The target is a bacterial cupin domain protein, a member of a family built around a small β-barrel. The binding site lies mainly along its β-strands and adjoining loops, where exposed aromatic side chains sit among charged and polar ones.

Target sequence: MSKHKTMTDRQQIAADWAARGFSCELWTDPPGQRWEGFTHATDEVVIVLEGEMEFEVEGQVHHPQPGEELFIPAGASHSARNIGGQTARWLYGYGAGHEE

The binder is a nanobody, numbered sequentially along its chain, with the starting sequence: QVQLQESGGGLVQAGGSLRLSCVASGRTEGIIAMVWFRQAPGKERKFVAAIHRGYTNYAESVKGRFTISRDNAKNTVHLQMNSLKPEDTAVYYCHSILRNSEDEYWGKGTQVTVSS

This is the structural model for those sequences.
């Protein structure tokens, strides 16, 4: 159920992001996974599909609800952490100028 | 569709060094990140180190002692482990993140045992 619902939501989010000039890719993190201190030359948007994620953007901590969009400005230092006990799945998209 | 094989584990005295390797095979062009986790007896699998597009990060307990590196030409990730402690004793697992995949890819693990 949730996996099927997640795939449906992903396709709609990808379409909405494409209309705004953003890519859309899935990231899957096991419990305890973290990614620290990234920067990108392009704007980034993020939506959590399932699980519990913490995002830190320029030192500000965010806990977006599933389906809630988080915007990360170009050049901003950011971190992503699976703080739940379950696998987390989330989408990220890069704006204009993204190389991949 | 990706297979991961760890190597380089073994028995070492405290203060010693080991170098782990993980070789990816199969449809490896989709791999965007490589990660090491470890699992001590009776404990949960825990994050050790990750590498993604040249970015690296480490669990606090291993910072300054462990170094992750990646050889893209050989689809191999390494974990150089220096100043080993008995608390580092665990099975070390390689994990890969594939682009747009809901699946989790794990190796079978390699045992590291650090004697005092």
């Amino acid at each position: 159920m949730s996996k099927h619902k997640t795939m449906t939501d992903r396709q709609q989010i990808a379409a909405d992001w494409a209309a705004r000039g953003f890519s859309c890719e899935l990231w899957t993190d096991p419990p305890g996974q973290r990614w620290e201190g990234f920067t990108h030359a392009t704007d980034e948007v993020v939506i959590v599909l399932e699980g519990e994620m913490e995002f830190e953007v320029e030192g500000q901590v965010h806990h977006p609800q599933p389906g809630e969009e988080l915007f990360i400005p170009a050049g901003a230092s950011h971190s992503a952490r699976n703080i739940g006990g379950q696998t987390a799945r989330w989408l990220y998209g890069y704006g204009a100028g993204h190389e991949e | 569709q990706v297979q991961l094989q760890e190597s380089g584990g073994g028995l070492v005295q405290a203060g010693g060094s080991l170098r782990l390797s993980c070789v990816a095979s199969g449809r490896t062009e989709g791999i965007i990140a490589m990660v090491w986790f470890r699992q001590a007896p009776g404990k949960e699998r825990k994050f050790v180190a990750a590498i993604h597009r040249g970015y690296t990060n480490y669990a606090e307990s291993v910072k300054g002692r462990f170094t992750i590196s990646r050889d893209n030409a050989k689809n191999t990730v390494h974990l150089q482990m220096n100043s080993l402690k008995p608390e580092d004793t665990a099975v070390y697992y390689c994990h890969s993140i594939l682009r747009n995949s809901e699946d989790e890819y794990w190796g079978k693990g390699t045992q590291v045992t650090v004697s005092s």

All structures and binding effects here come from computational prediction and should be read as plausible estimates, since none was measured.

At the outset, the binder's three CDR loops gather around target Trp27 and Trp35. CDR2 extends toward target Phe38, CDR3 runs beside target Glu25 to Thr28, and framework aromatics meet the stretch from target Pro30 to Arg34. Each design is compared with the parent sequence, meaning the best one up to that point.

Design 1 introduces Asn57Ser in CDR2 and Arg99Lys in CDR3, and predicted affinity rises. Asn57 hydrogen-bonds to the backbone of target Arg34, whereas the shorter serine bonds to the backbone of target Glu36 and rests against Trp35. Lys99 keeps only a marginal contact with target Glu25, which gains a hydrogen bond from binder Asn100. Serine may fit the strand edge better, although its effect is not isolated. Both mutations enter the parent sequence.

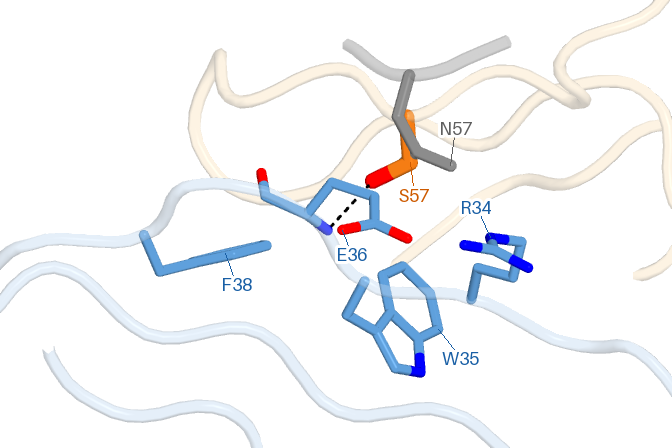
Asn57Ser beside target Arg34, Trp35, Glu36 and Phe38, with the old side chain gray, the new one orange and target residues blue. Here and below, any dashes link polar atoms that lie close in one sampled model; a bond that most other predictions lack is treated as absent in the text.

Design 2, with Arg53Ile and Ser101Ala, is predicted to impair binding severely, and the nanobody cannot be placed reliably. In the parent, Arg53 has no stable target contact, and Ser101 bonds to target Thr28 through its backbone, which alanine also has. These contacts do not explain the loss.

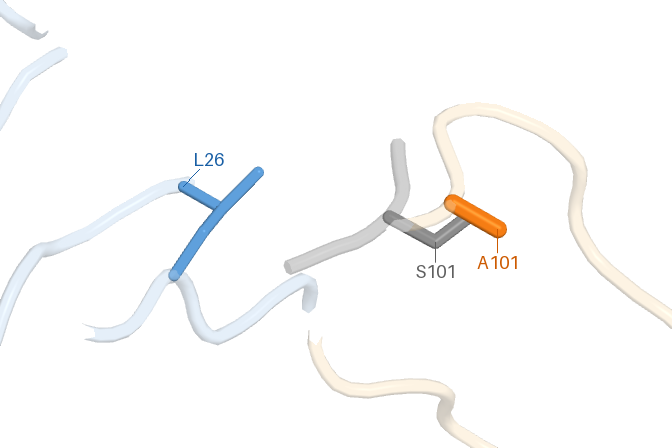
Ser101Ala near target Leu26, with the variant superimposed on the parent's pose.

Design 3 combines His52Pro, Tyr55Ile and Asn100Asp. Predicted binding is far weaker, with no dependable docking arrangement. In the parent, His52 touches target Trp27, Trp35 and Phe38, while Tyr55 lies against Gly37 and Phe38 and hydrogen-bonds to Thr39. Asn100 bonds to target Arg10, Glu25 and the Leu26 backbone. Proline could distort CDR2, isoleucine lacks the ring and hydroxyl, and aspartate puts a negative charge beside target Glu25, so any of them could be responsible.

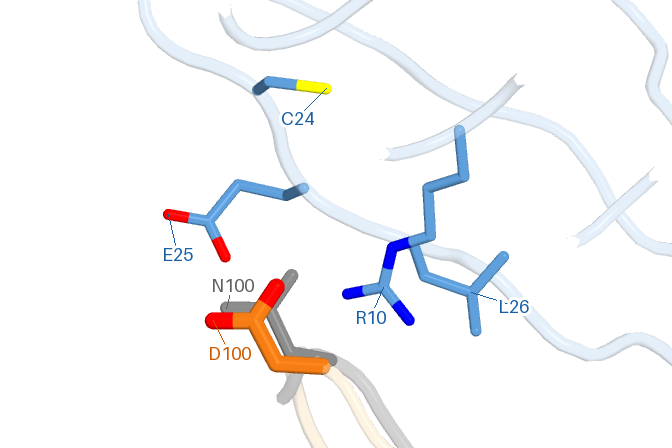
Asn100Asp overlaid on the parent's pose, near target Arg10, Glu25 and Leu26.

Design 4 carries Ile32Thr, Ala33Leu and Thr56Gln, which together are expected to hurt binding badly. The model settles on no clear complex. Binder Ile32 and Ala33 originally sit against target Trp27 and Trp35, respectively, while Thr56 only grazes Glu36. Leucine may be too large for the space that alanine occupies beside the indole ring.

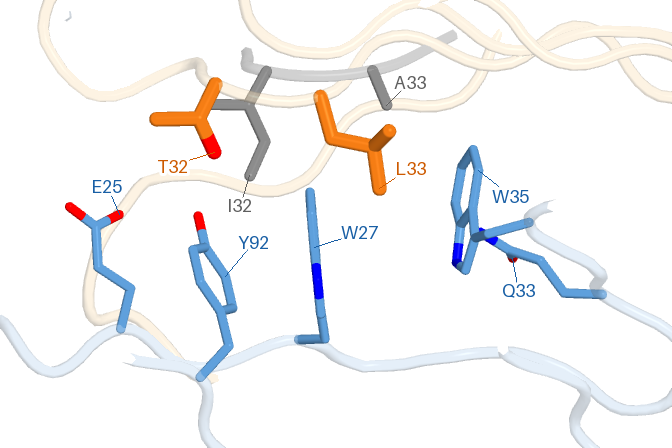
Ala33Leu and Ile32Thr near target Trp27, Gln33 and Trp35.

In design 5, Ala33Glu, Tyr55Ser and Ser101Arg make predicted affinity fall steeply, leaving the binding mode unresolved. Glutamate would bring bulk and charge against target Trp35, and serine could hardly cover target Gly37 and Phe38 as tyrosine does. Arginine also adds a long side chain where CDR3 closely approaches target Thr28.

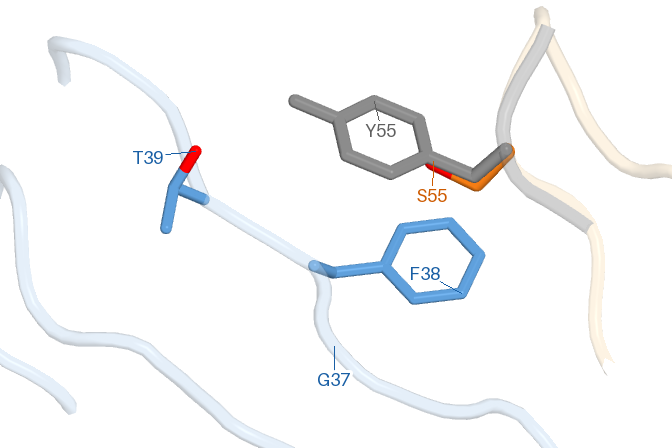
Tyr55Ser superimposed on the parent's pose beside target Gly37, Phe38 and Thr39.

Design 6 brings together Ile32Thr, Gly54Arg and Thr56Phe and is predicted to improve binding. Thr32 preserves the contact with target Trp27. Arg54 brushes target Thr39, where glycine had no steady contact, and Phe56 remains as peripheral to Glu36 as threonine was. Binder Asn100 gains a backbone-to-backbone hydrogen bond with target Leu26, while Ser57 leaves Trp35. The mutated side chains offer little direct explanation, so the benefit may lie in loop positioning. All three are carried forward.

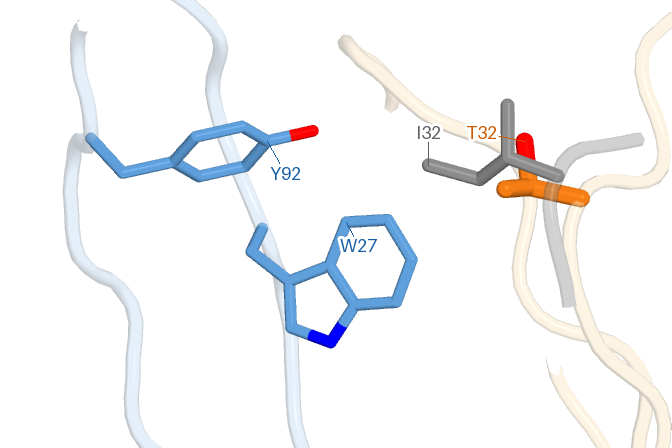
Ile32Thr next to target Trp27 and Tyr92.

Design 7 tests Ser57Tyr, Asn100Arg and Ser101Asn. Predicted binding is much weaker, and no trustworthy pose emerges. Tyrosine probably cannot tuck against the target Glu36 backbone as serine does. Arginine replaces a compact amide bonded to target Arg10, Glu25 and Leu26, and may be repelled by Arg10. The part played by Asn101 is unclear.

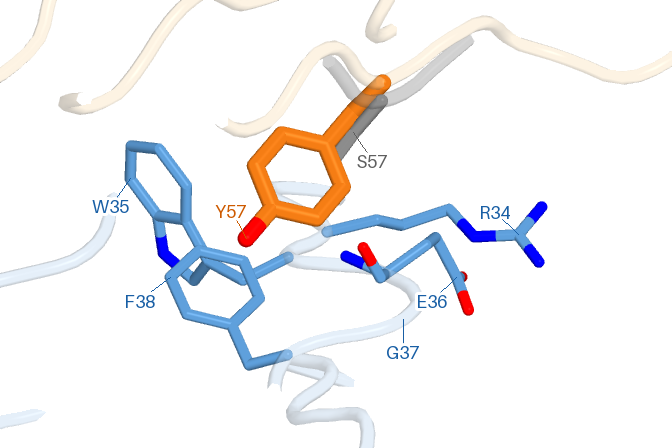
Ser57Tyr laid onto the parent's pose along target Arg34 to Phe38.

With Val35Phe, Phe56Lys and Ile97Leu, design 8 is expected to hurt binding greatly, and its placement on the target is uncertain. In the parent, binder Val35 meets target Gln33, and Ile97 contacts both target tryptophans. A phenyl ring or a differently branched side chain could crowd this central region. Position 56 has little target contact to lose.

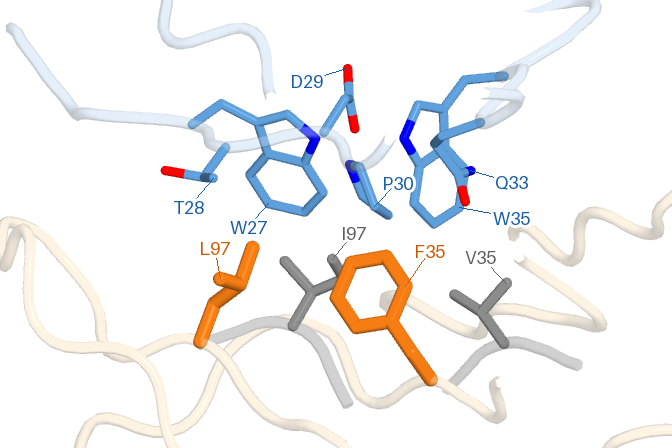
Ile97Leu and Val35Phe near target Trp27, Pro30, Gln33 and Trp35.

Design 9 contains Val35Ser, Ala50Tyr and Glu102Gln, and predicted affinity drops sharply. Ser35 hydrogen-bonds to target Gln33, and Tyr50 spreads beyond Trp35 to Arg34, Phe38 and the Glu36 backbone. However, binder Ser57 loses its bond to that backbone and His52 leaves target Trp27, suggesting that the tyrosine displaces its neighbors. Gln102 gains contact with target Met7 and Leu26 but gives up the salt bridge to Lys3. New contacts evidently need not make up for those they replace.

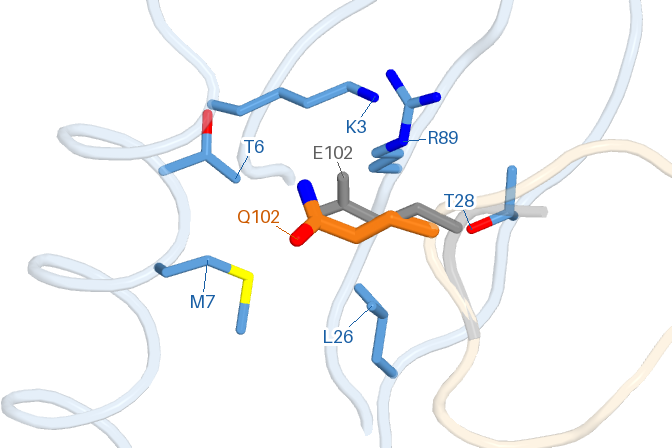
Glu102Gln among target Lys3, Met7, Leu26 and Arg89.

Design 10 pairs Ile97Ser with Lys99Arg and is predicted to impair binding strongly. Arg99 forms a salt bridge with target Glu25, but Ser97 gives up isoleucine's contacts with Trp27 and Trp35 and only skims Thr28. Binder His52 also loses target Phe38, and binder Phe37 loses Gln33. In this background, reduced nonpolar cover over the tryptophans may let the interface shift.

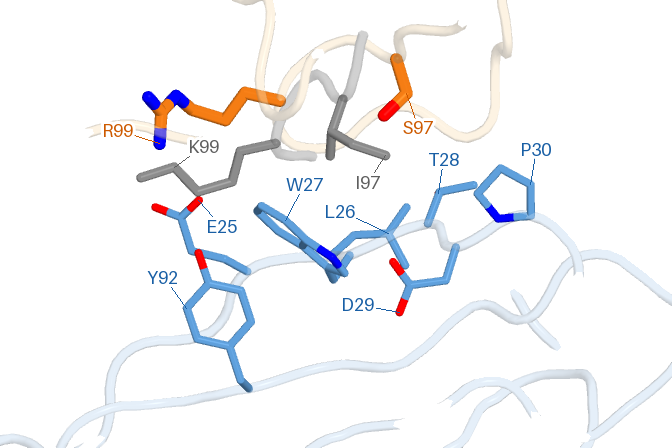
Lys99Arg and Ile97Ser near target Glu25, Trp27 and Thr28.

Design 11 makes the mutations Ala50Ser, His52Leu and Glu102Asp, with predicted binding essentially unchanged. Ser50 stays against target Trp35 and adds hydrogen bonds to Gln33 and the Arg34 backbone. Leu52 reaches the same aromatic residues as histidine, and Asp102 forms a salt bridge with target Arg89 in place of Lys3. These substitutions appear tolerated as a group, but the parent sequence is retained.

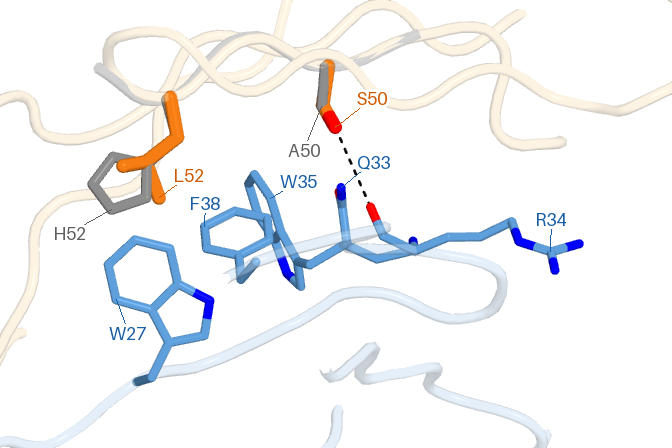
His52Leu and Ala50Ser facing target Trp27, Gln33, Arg34, Trp35 and Phe38.

Design 12 restores two starting residues through Thr32Ile and Lys99Arg, and predicted affinity holds about level. Isoleucine contacts target Trp27 as threonine does. Arg99 makes salt bridges to target Glu25 and Glu100, while binder Asn100 loses its hydrogen bond to Glu25, so gains and losses may cancel. The parent sequence stays the same.

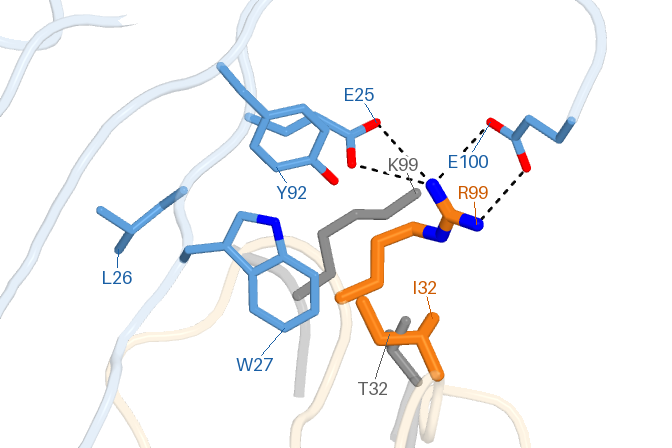
Lys99Arg and Thr32Ile near target Glu25, Trp27 and Glu100.

Design 13 combines Thr32Ile, Ile97Ser and Lys99Arg, and predicted binding is stronger. Ser97 leaves target Trp35 but keeps Trp27 and hydrogen-bonds to the Thr28 backbone, while Arg99 again bridges target Glu25 and Glu100. Ser97 is the only difference from design 12, so it accounts for the gain in this background. Ile32 is the only difference from design 10, which shows that the serine's effect depends on position 32. Plausibly, isoleucine there supplies enough nonpolar cover on target Trp27 for position 97 to take a polar role. This design becomes the parent sequence.

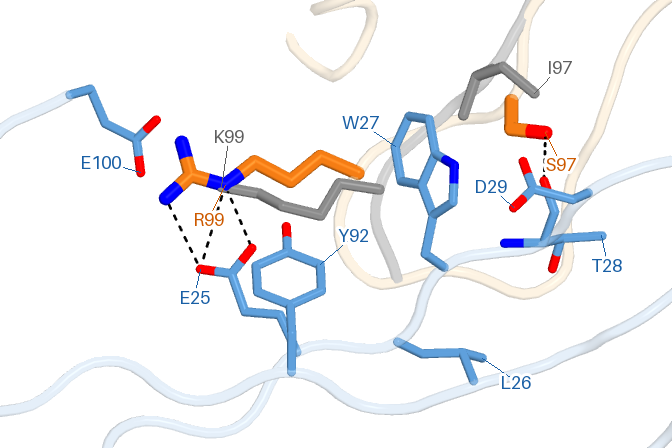
Lys99Arg and Ile97Ser beside target Glu25, Trp27, Thr28 and Glu100.

Design 14, comprising Ser97Pro, Asn100Gly and Glu102Asp, is expected to hurt binding. Proline touches both target tryptophans but cannot donate the hydrogen bond to Thr28. Gly100 keeps backbone bonds to target Arg10 and Leu26 while losing all of the amide's interactions. Asp102 forms a salt bridge with target Arg89, but binder Arg99 loses its bridge to Glu25. Because Asp102 was tolerated in design 11, the other two mutations are the likelier causes.

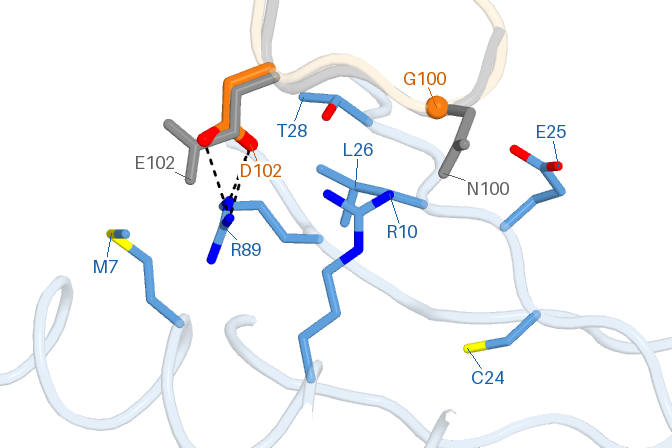
Asn100Gly and Glu102Asp near target Arg10, Glu25, Leu26 and Arg89.

Design 15 introduces Tyr55Arg, Leu98Ile and Ser101Phe, and predicted affinity falls a long way. Arg55 still meets target Phe38 but loses Gly37 and the hydrogen bonds to Thr39. Phe101 forfeits the backbone bond to target Thr28 and makes only glancing contact with Leu26, and position 98 loses its faint contact with Trp27. Both CDR2 and CDR3 thus seem less well anchored.

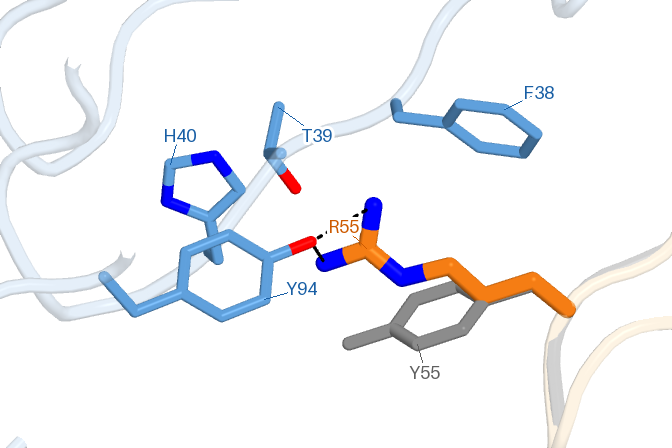
Tyr55Arg near target Phe38, Thr39 and His40, with the parent binder laid onto the new pose.

For design 16, with Arg53Lys, Arg99Lys and Asn100Met, predicted binding is far weaker. Both arginines form salt bridges with target Glu100 in the parent, and neither lysine does, although Lys99 keeps the bridge to Glu25. Met100 loses the hydrogen bonds to target Arg10 and Leu26, retaining only a slight touch on Arg10. Lys99 was present in earlier parents, so suspicion falls more on the methionine or the combined loss of polar contacts.

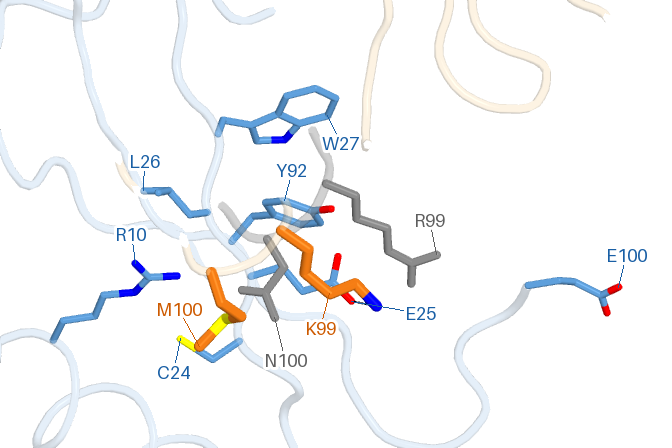
Arg99Lys and Asn100Met near target Arg10, Glu25, Leu26 and Glu100.

Design 17 carries Tyr55Leu, Ser97Tyr and Asn100Arg and is predicted to impair binding heavily. Tyr97 reaches widely across the target, hydrogen-bonding to Asp29 and Gln33. Leu55, however, retains only target Phe38, Arg100 makes no lasting contact, and binder Arg99 loses its salt bridge to target Glu100. The larger central side chain apparently does not offset the losses on either flank.

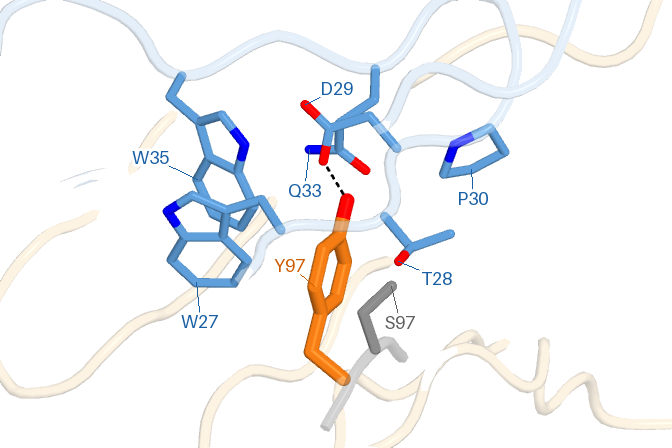
Ser97Tyr among target Trp27, Thr28, Asp29, Gln33 and Trp35.

The best sequence overall is design 13, whose predicted binding is far stronger than that of the starting nanobody and whose interface is modelled with confidence. Its net mutations are Gly54Arg, Thr56Phe, Asn57Ser and Ile97Ser.

Its sequence is: QVQLQESGGGLVQAGGSLRLSCVASGRTEGIIAMVWFRQAPGKERKFVAAIHRRYFSYAESVKGRFTISRDNAKNTVHLQMNSLKPEDTAVYYCHSSLRNSEDEYWGKGTQVTVSS

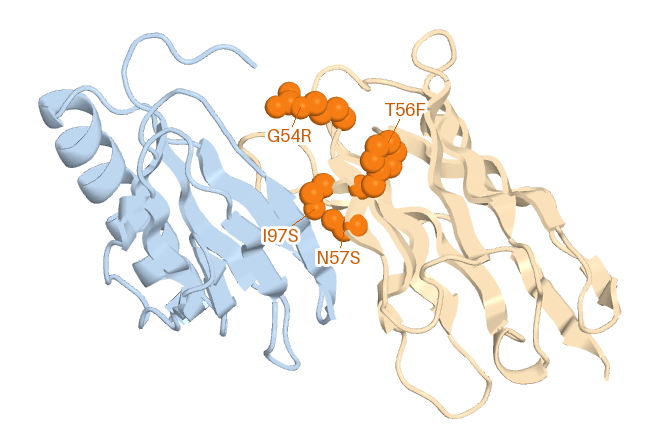
The complete final complex, with the target pale blue, the binder pale orange and side chains that differ from the start as orange spheres.

The predictions favor a close fit around target Trp27 and Trp35, with small side chains at binder positions 33 and 50, valine at 35, and histidine or perhaps leucine at 52. Serine at 97 is favored when position 32 is isoleucine, but not when it is threonine. Framework Phe37, Phe47 and Trp106 complete the nonpolar surface against target Pro30 to Arg34.

Around this center, the predictions favor side chains that hydrogen-bond to the target backbone: Tyr55 at target Thr39, Ser57 at Glu36, and Asn100 at Leu26, where it also reaches Arg10. Binder Ser101 holds target Thr28 through its own backbone, and arginines at 53 and 99 suit the acidic patch of target Glu25 and Glu100. The changes to avoid are added bulk at binder positions 33, 35, 50 and 57, and replacement of Tyr55, Asn100 or Ser101. Each was tested only alongside other mutations, but every design containing one is predicted to bind more weakly than its parent.